Target, a resolvase/invertase-type recombinase catalytic domain-containing protein from Alphaproteobacteria: MVAFVAYSRVSTDRHGKSGLGLDAQRSAVAGFVAGRGELVAEFTEVESGRKNDRPQLAAALDLCRRQKAMLVIAKLDRLARNVAFISRLMESGAEFVVVDNPHATKLLMHMLAAFAEHERDQI

Starting design, a 93-residue minibinder: SRKAGMIRLLEKQIEIAEAQKQIFAESNQSEGFKRDAAEAHDRALRDFRDNLRDVKGVPGDLSRRQERRAKPRAMRIMLAGVAALDDVWNRNQ

Folding the sequences together gives this model.
Amino acid sequence: MVAFVAYSRVSTDRHGKSGLGLDAQRSAVAGFVAGRGELVAEFTEVESGRKNDRPQLAAALDLCRRQKAMLVIAKLDRLARNVAFISRLMESGAEFVVVDNPHATKLLMHMLAAFAEHERDQI
Amino acid sequence: SRKAGMIRLLEKQIEIAEAQKQIFAESNQSEGFKRDAAEAHDRALRDFRDNLRDVKGVPGDLSRRQERRAKPRAMRIMLAGVAALDDVWNRNQ
């Protein structure tokens, strides 16, 4: 049974449209995790767009490391806008999955496995 | 060696991209989707192959500094390719 840690991002758009997107993200994660393992924690980041300070991501990654858990990210709309975020995840060495785009997730997972194999072969 | 390890990583990236290109070409998606996906894969493959050629062209082994520069390049090309495929998917939904 695999342990999952959920990480969700919400933006406080002008006029406060957050919350609704968070419920959709939670439902997607719950659907993905069902039958695959157990959701042991959930972290939510409110992003203003001003800083790349992400204390909730750091906490989620720390828990994943301690519990040997997989990070689950519900939605990465327009991966091009999230390249810096994904780069930081890859540099952290975390294993993760993106729920809402199976083709992008499959390519990411295969490529990340190749990077992980490379890192193991260095020593 | 650092060079040999880098070459293996880059060859694996090419292999993965080629395999995924074939999967899309054989799918039951629209012809517009298949054309767009093939073009995105071909752009990524060109960049992966350019990176591999550049690594192979370094005389001797890679220095630690050279490896620290080559690995982020491989990562950036991968992320650009993934983002392009995500855009193809979203345009064809």

The site was a largely helical target surface. Leu107, Leu108, Met111 and Phe115 formed its nonpolar middle, flanked by Asn101 and His103 at one end and His118 and Glu119 at the other. The binder met it mainly with helices 1 and 3. All structures and binding changes here were computed by a model, not measured.

## Round 1

The swaps were Leu9Phe + Lys71Arg. Binder Leu9 had packed against target Ala114, Phe115 and His118, while binder Lys71 lay on target Phe115 and formed a salt bridge with Glu119. The pair was predicted to destabilize the complex. No reliable pose emerged. Arginine preserves the charge, so crowding by phenylalanine was a plausible but unproven cause.

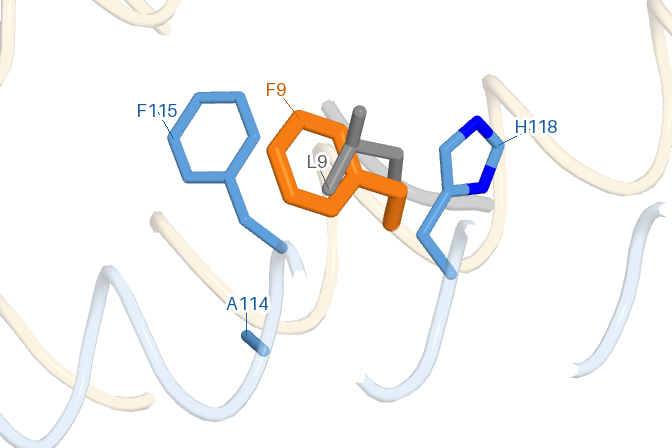
Leu9Phe beside target Ala114, Phe115 and His118, with the old side chain gray, the new one orange and target residues blue. Dashes in these pictures mark polar contacts in a single prediction; the text counts only contacts that most of the models share.

## Round 2

Leu9Phe + Asp86Lys combined the same helix 1 swap with a charge reversal at binder Asp86, which had touched target Leu79 and hydrogen-bonded to Asn101. This variant was predicted to bind worse, and its placement was uncertain. Phe9 was common to both setbacks, though never tested alone.

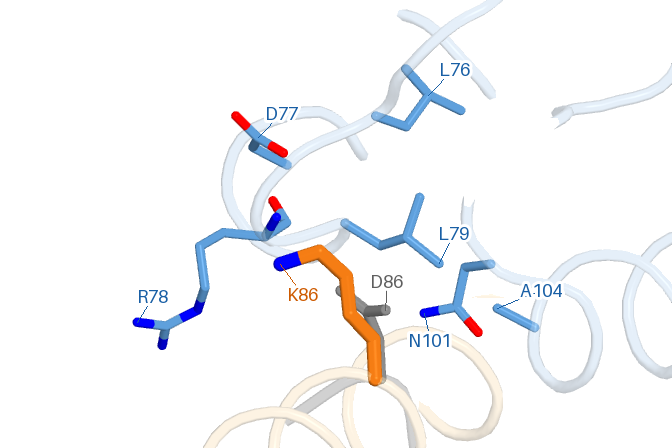
Asp86Lys laid onto the earlier pose, near target Asp77, Leu79 and Asn101.

## Round 3

In Phe24Thr + Gln29His, binder Phe24 at the end of helix 1 had rested on target His103, and loop residue Gln29 had no steady contact. The swaps were predicted to stabilize the complex and entered the running best. Thr24 only grazed target His103, but His29 hydrogen-bonded to it. That partly polar ring may prefer a polar partner to a bulky phenyl group.

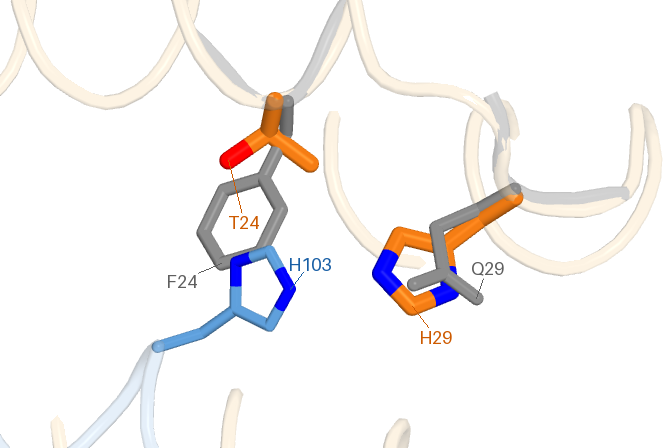
Phe24Thr + Gln29His around target His103, with the old binder laid onto the new pose.

## Round 4

Phe33Ala + Leu79Pro altered binder Phe33, a helix 2 contact with target His103, and binder Leu79, a helix 3 contact with target Val83. The model predicted far worse binding and could not place the binder confidently. Alanine removes a packing ring and proline disrupts helical hydrogen bonding, so either could have been responsible.

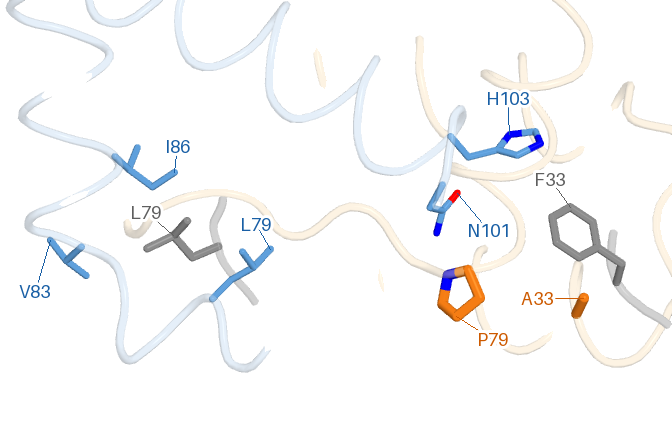
Phe33Ala + Leu79Pro laid onto the earlier pose, near target Val83, Ile86 and His103.

## Round 5

Next came Lys71Asp + Met75Phe. Binder Lys71 had paired with target Glu119, and both old residues had touched target Phe115, with binder Met75 also reaching Met90. A large destabilization was predicted. There was no dependable pose, but aspartate would replace a salt bridge with likely repulsion from target Glu119.

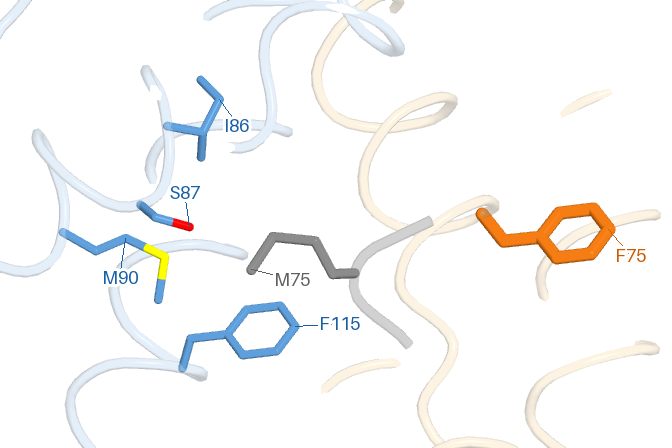
Met75Phe laid onto the earlier pose, among target Ile86, Met90 and Phe115.

## Round 6

Gln13Leu + Arg46Ala changed binder Gln13, which had packed on target Met111, and binder Arg46, which had no lasting target contact. The variant was predicted to bind better and became the running best. Leu13 touched both target Met111 and Phe115, and binder Ala83 gained contact with target Arg81. Ala46 stayed off the interface, so the likelier cause was leucine suiting the nonpolar patch better than an amide.

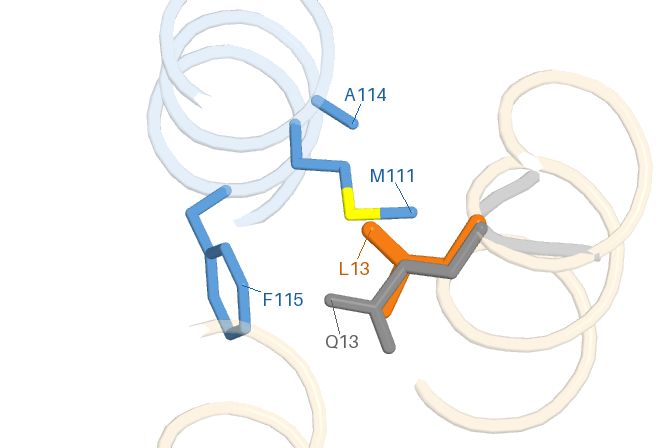
Gln13Leu beside target Met111, Ala114 and Phe115.

## Round 7

The swaps were Met78Trp + Trp89Tyr. Binder Met78 had nestled among target Leu108, Met111, Leu112 and Phe115, and binder Trp89 had covered target Asp100 through His103, hydrogen-bonding to the Asp100 backbone. Predicted binding worsened. Trp78 added target Ile86, but Tyr89 retained only target Asn101. Binder Gln20 lost its bond to the target His103 backbone, and binder Ala74 left target Phe115. Lost coverage at 89 or excess bulk at 78 could explain this.

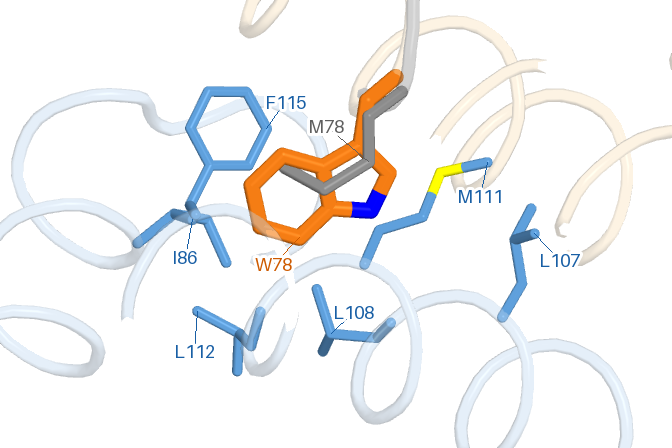
Met78Trp among target Ile86, Leu108, Met111, Leu112 and Phe115.

## Round 8

Val88Ala + Asn90Ser shortened two helix 3 residues. Binder Val88 had no steady contact, and binder Asn90 had only brushed target Lys75, Asp77 and Asp100. Predicted stability hardly moved, and the running best stood. Neither replacement engaged the target, suggesting that these side chains had contributed little.

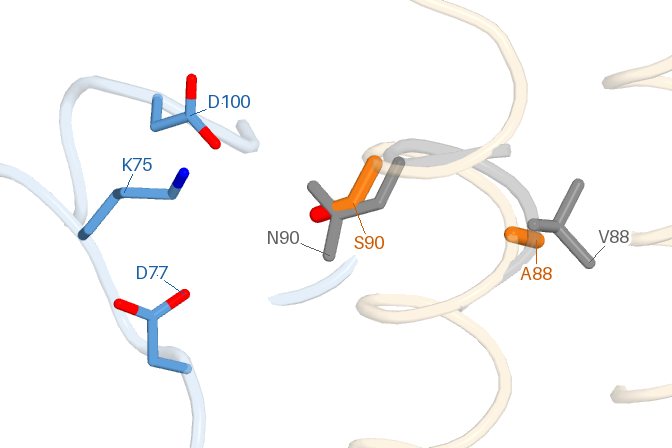
Val88Ala + Asn90Ser near target Lys75, Asp77 and Asp100.

## Round 9

Lys12Met + Leu13Tyr replaced binder Lys12, on target Ala114, and binder Leu13, on target Met111 and Phe115. Together they were predicted to destabilize the complex greatly. Met12 kept its contact. Tyr13 touched target Met111 and Ala114 and bonded to the Met111 backbone, while binder Leu85 gained a backbone bond to target Asn101. However, binder positions 13, 74 and 78 all lost target Phe115. Tyrosine probably disturbed packing that the new bonds could not replace.

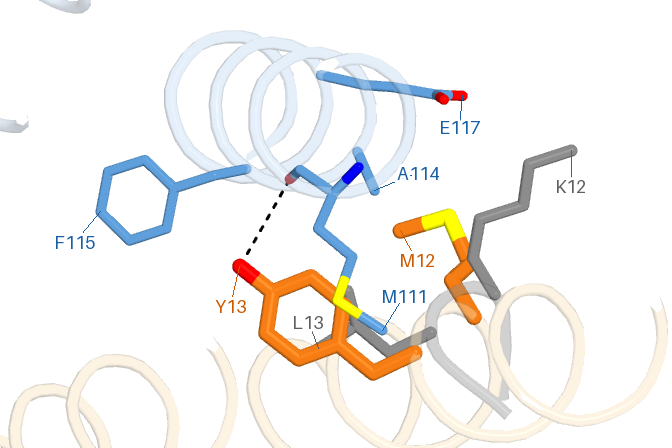
Lys12Met + Leu13Tyr near target Met111, Ala114 and Phe115.

## Round 10

In His29Ser + Phe48Arg, binder His29 had hydrogen-bonded to target His103, and binder Phe48 had reached from helix 2 to target Met111. The pair was predicted to bind much worse, with no trustworthy pose. Serine may be too short for the bond, and arginine would put a charge in nonpolar surroundings.

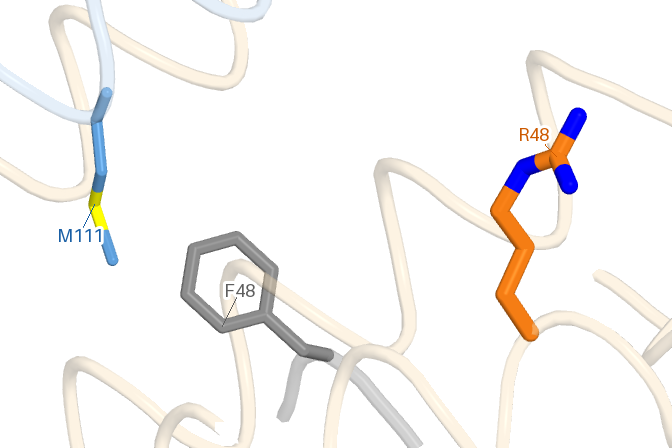
Phe48Arg laid onto the earlier pose, beside target Met111.

## Round 11

Leu79Met + Ala83Tyr changed binder Leu79, then on target Ile86, and binder Ala83, on target Arg81. Binding was predicted to stay about the same, so neither swap was kept. Met79 held its contact. Tyr83 packed on target Leu76 and Arg81 and bonded to the Ala80 backbone, and binder Asp86 also reached target Leu76. Why these additions brought no gain was unclear.

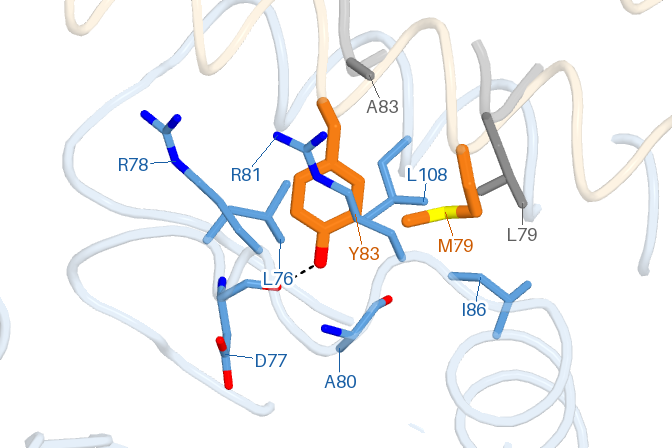
Leu79Met + Ala83Tyr near target Leu76, Ala80, Arg81 and Ile86.

## Round 12

Leu9Ser + Ala83Trp altered binder Leu9, against target Ala114, Phe115 and His118, and binder Ala83, against target Arg81. A steep loss of stability was predicted, and no convincing pose was found. Since position 83 had accommodated tyrosine, suspicion fell on losing leucine's nonpolar packing, although tryptophan might also have been too large.

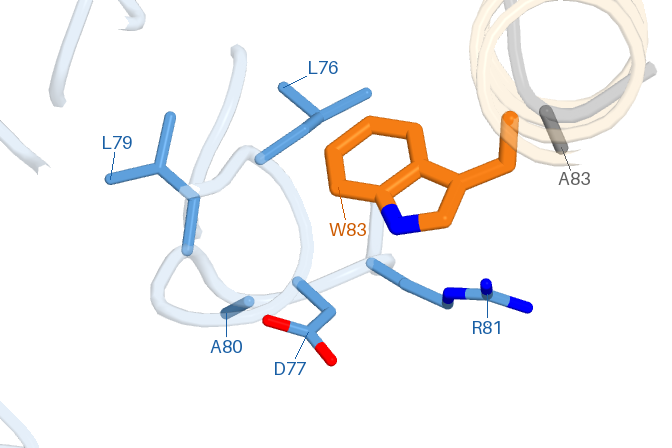
Ala83Trp near target Leu76, Ala80 and Arg81.

## Round 13

The swaps were Lys71Tyr + Met75Phe. Binder Lys71 still touched target Phe115 and Glu119, and binder Met75 lay on target Met90 and Phe115. They were predicted to stabilize the complex and joined the running best. Tyr71 packed on target Phe115 and His118 and hydrogen-bonded to Glu119, while Phe75 met target Ile86 and Phe115. Binder Thr24 settled against target His103, though binder Gln20 lost its backbone bond there. Aromatic packing around target Phe115 probably helped, and the return of Phe75 pointed to Asp71 as the problem in round 5.

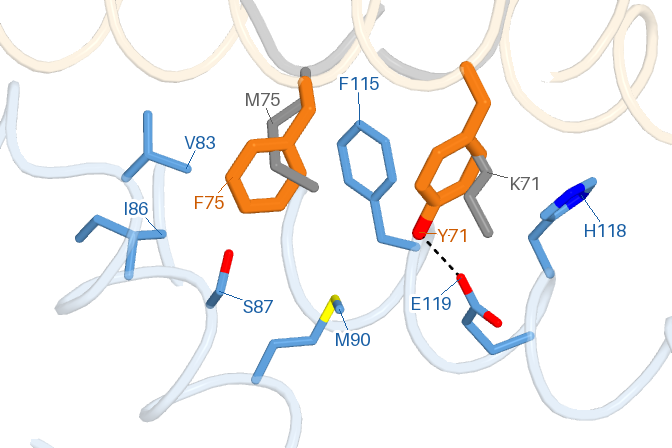
Lys71Tyr + Met75Phe among target Ile86, Phe115, His118 and Glu119.

## Round 14

Arg8Tyr + Leu79Met changed binder Arg8, which had no steady contact, and binder Leu79, on target Val83 and Ile86. Predicted binding was essentially unchanged, and the swaps were dropped. Tyr8 skimmed target Glu117, Met79 added target Arg81 and Asn82, and binder Phe75 reached target Leu112. Binder Lys12 left target Ala114, and binder Thr24 lost a hydrogen bond to target His103. Gains and losses may have cancelled.

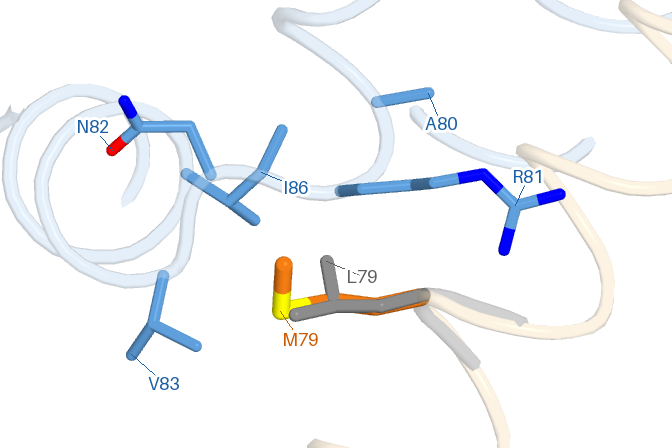
Leu79Met beside target Arg81, Asn82, Val83 and Ile86.

## Round 15

In Ala17Ser + Ala83Leu, binder Ala17 had lightly touched target Leu107 and Met111, and binder Ala83 had rested on target Arg81. The variant was predicted to bind worse. Ser17 grazed only target Met111, and Leu83 added target Ala80, but binder Thr24 and Phe33 both lost target His103. A hydroxyl beside the nonpolar patch may have shifted the binder, though neither swap was isolated.

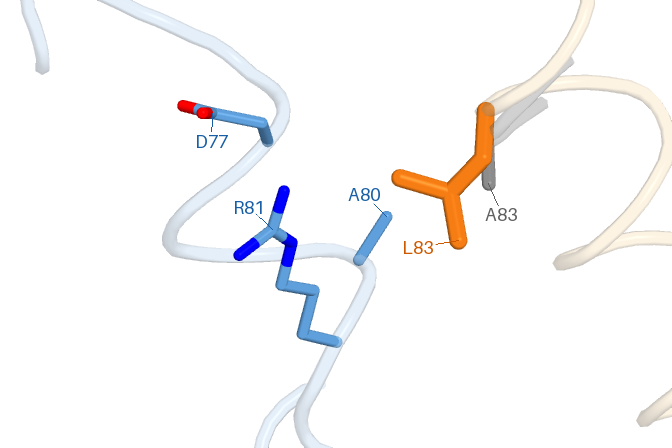
Ala83Leu near target Asp77, Ala80 and Arg81.

## Round 16

Tyr71Trp + Asp86Asn replaced binder Tyr71, which had contacted target Phe115, His118 and Glu119, and binder Asp86, which had bonded to the target Asp77 backbone despite their like charges. The model predicted no real change, leaving the running best in place. Trp71 traded target His118 for Met90 and kept the Glu119 bond, while Asn86 bonded to target Asn101. Each apparently offered a comparable substitute.

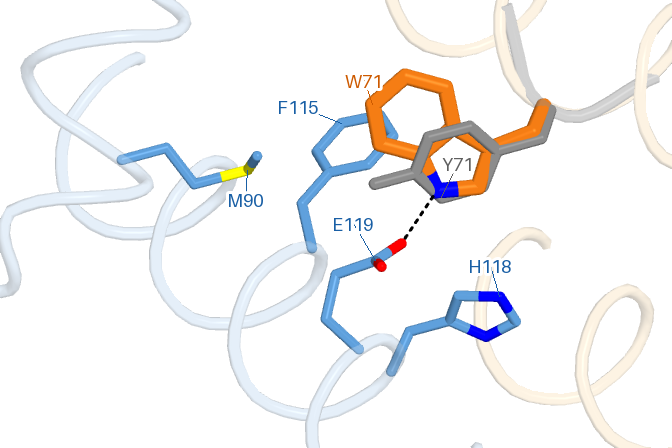
Tyr71Trp among target Met90, Phe115, His118 and Glu119.

## Round 17

Ile16Leu + Asp86Ser changed binder Ile16, on target His110 and Met111, and binder Asp86, beside target Asp77. The swaps were predicted to destabilize the complex. Leu16 kept the same partners, and Ser86 bonded to target Asn101. Elsewhere, binder Trp89 and Asn90 lost hydrogen bonds to target Asp100 and Lys75, and binder Thr24 stopped packing on target His103. The shorter serine may have loosened this end, though leucine's different shape could also have mattered.

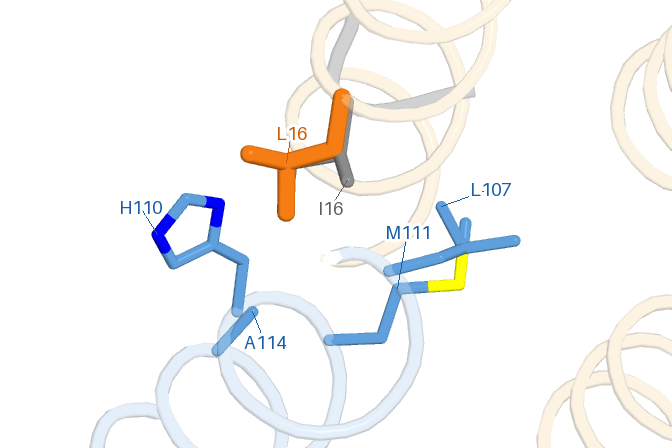
Ile16Leu beside target Leu107, His110, Met111 and Ala114.

## The final design

The best design came from round 13 and carried Gln13Leu + Phe24Thr + Gln29His + Arg46Ala + Lys71Tyr + Met75Phe. It was predicted to bind far better than the start, with a confidently modelled interface.

Final sequence: SRKAGMIRLLEKLIEIAEAQKQITAESNHSEGFKRDAAEAHDRALADFRDNLRDVKGVPGDLSRRQERRAYPRAFRIMLAGVAALDDVWNRNQ

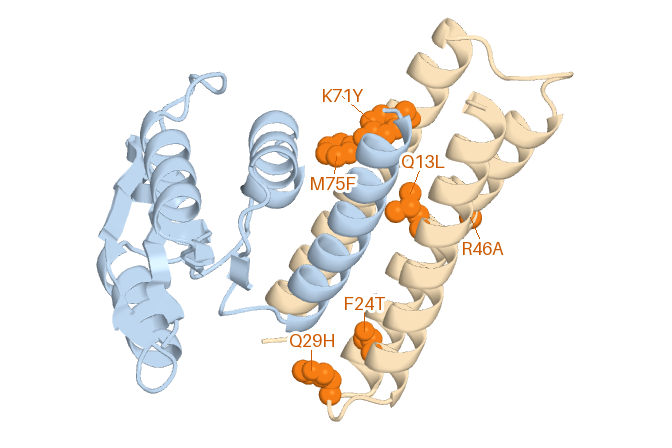
The whole final complex, with the target pale blue, the binder pale orange and the side chains changed from the start as orange spheres.

## What the target wants

The predictions favor close nonpolar packing around target Met111 and Phe115, supplied by binder Leu9, Leu13, Ile16, Phe48, Phe75 and Met78. Binder position 71 suits an aromatic residue that can also hydrogen-bond to target Glu119, either tyrosine or tryptophan. Around target His103, they favor polar partners at binder positions 24 and 29, with Phe33 and Trp89 providing broad rings. Binder position 79 accepts leucine or methionine, and 86 aspartate or asparagine.

Because swaps came in pairs, individual warnings remain inferences. The predictions disfavor replacing binder Leu9 with phenylalanine or serine, adding bulk at 13 or 78, placing charge at 48 or an acid at 71, and putting proline in helix 3. Extra contacts at the rim gave no predicted benefit, and variants that lost packing on target Phe115 or His103 fared worse unless, as in round 3, a suitable polar contact took its place.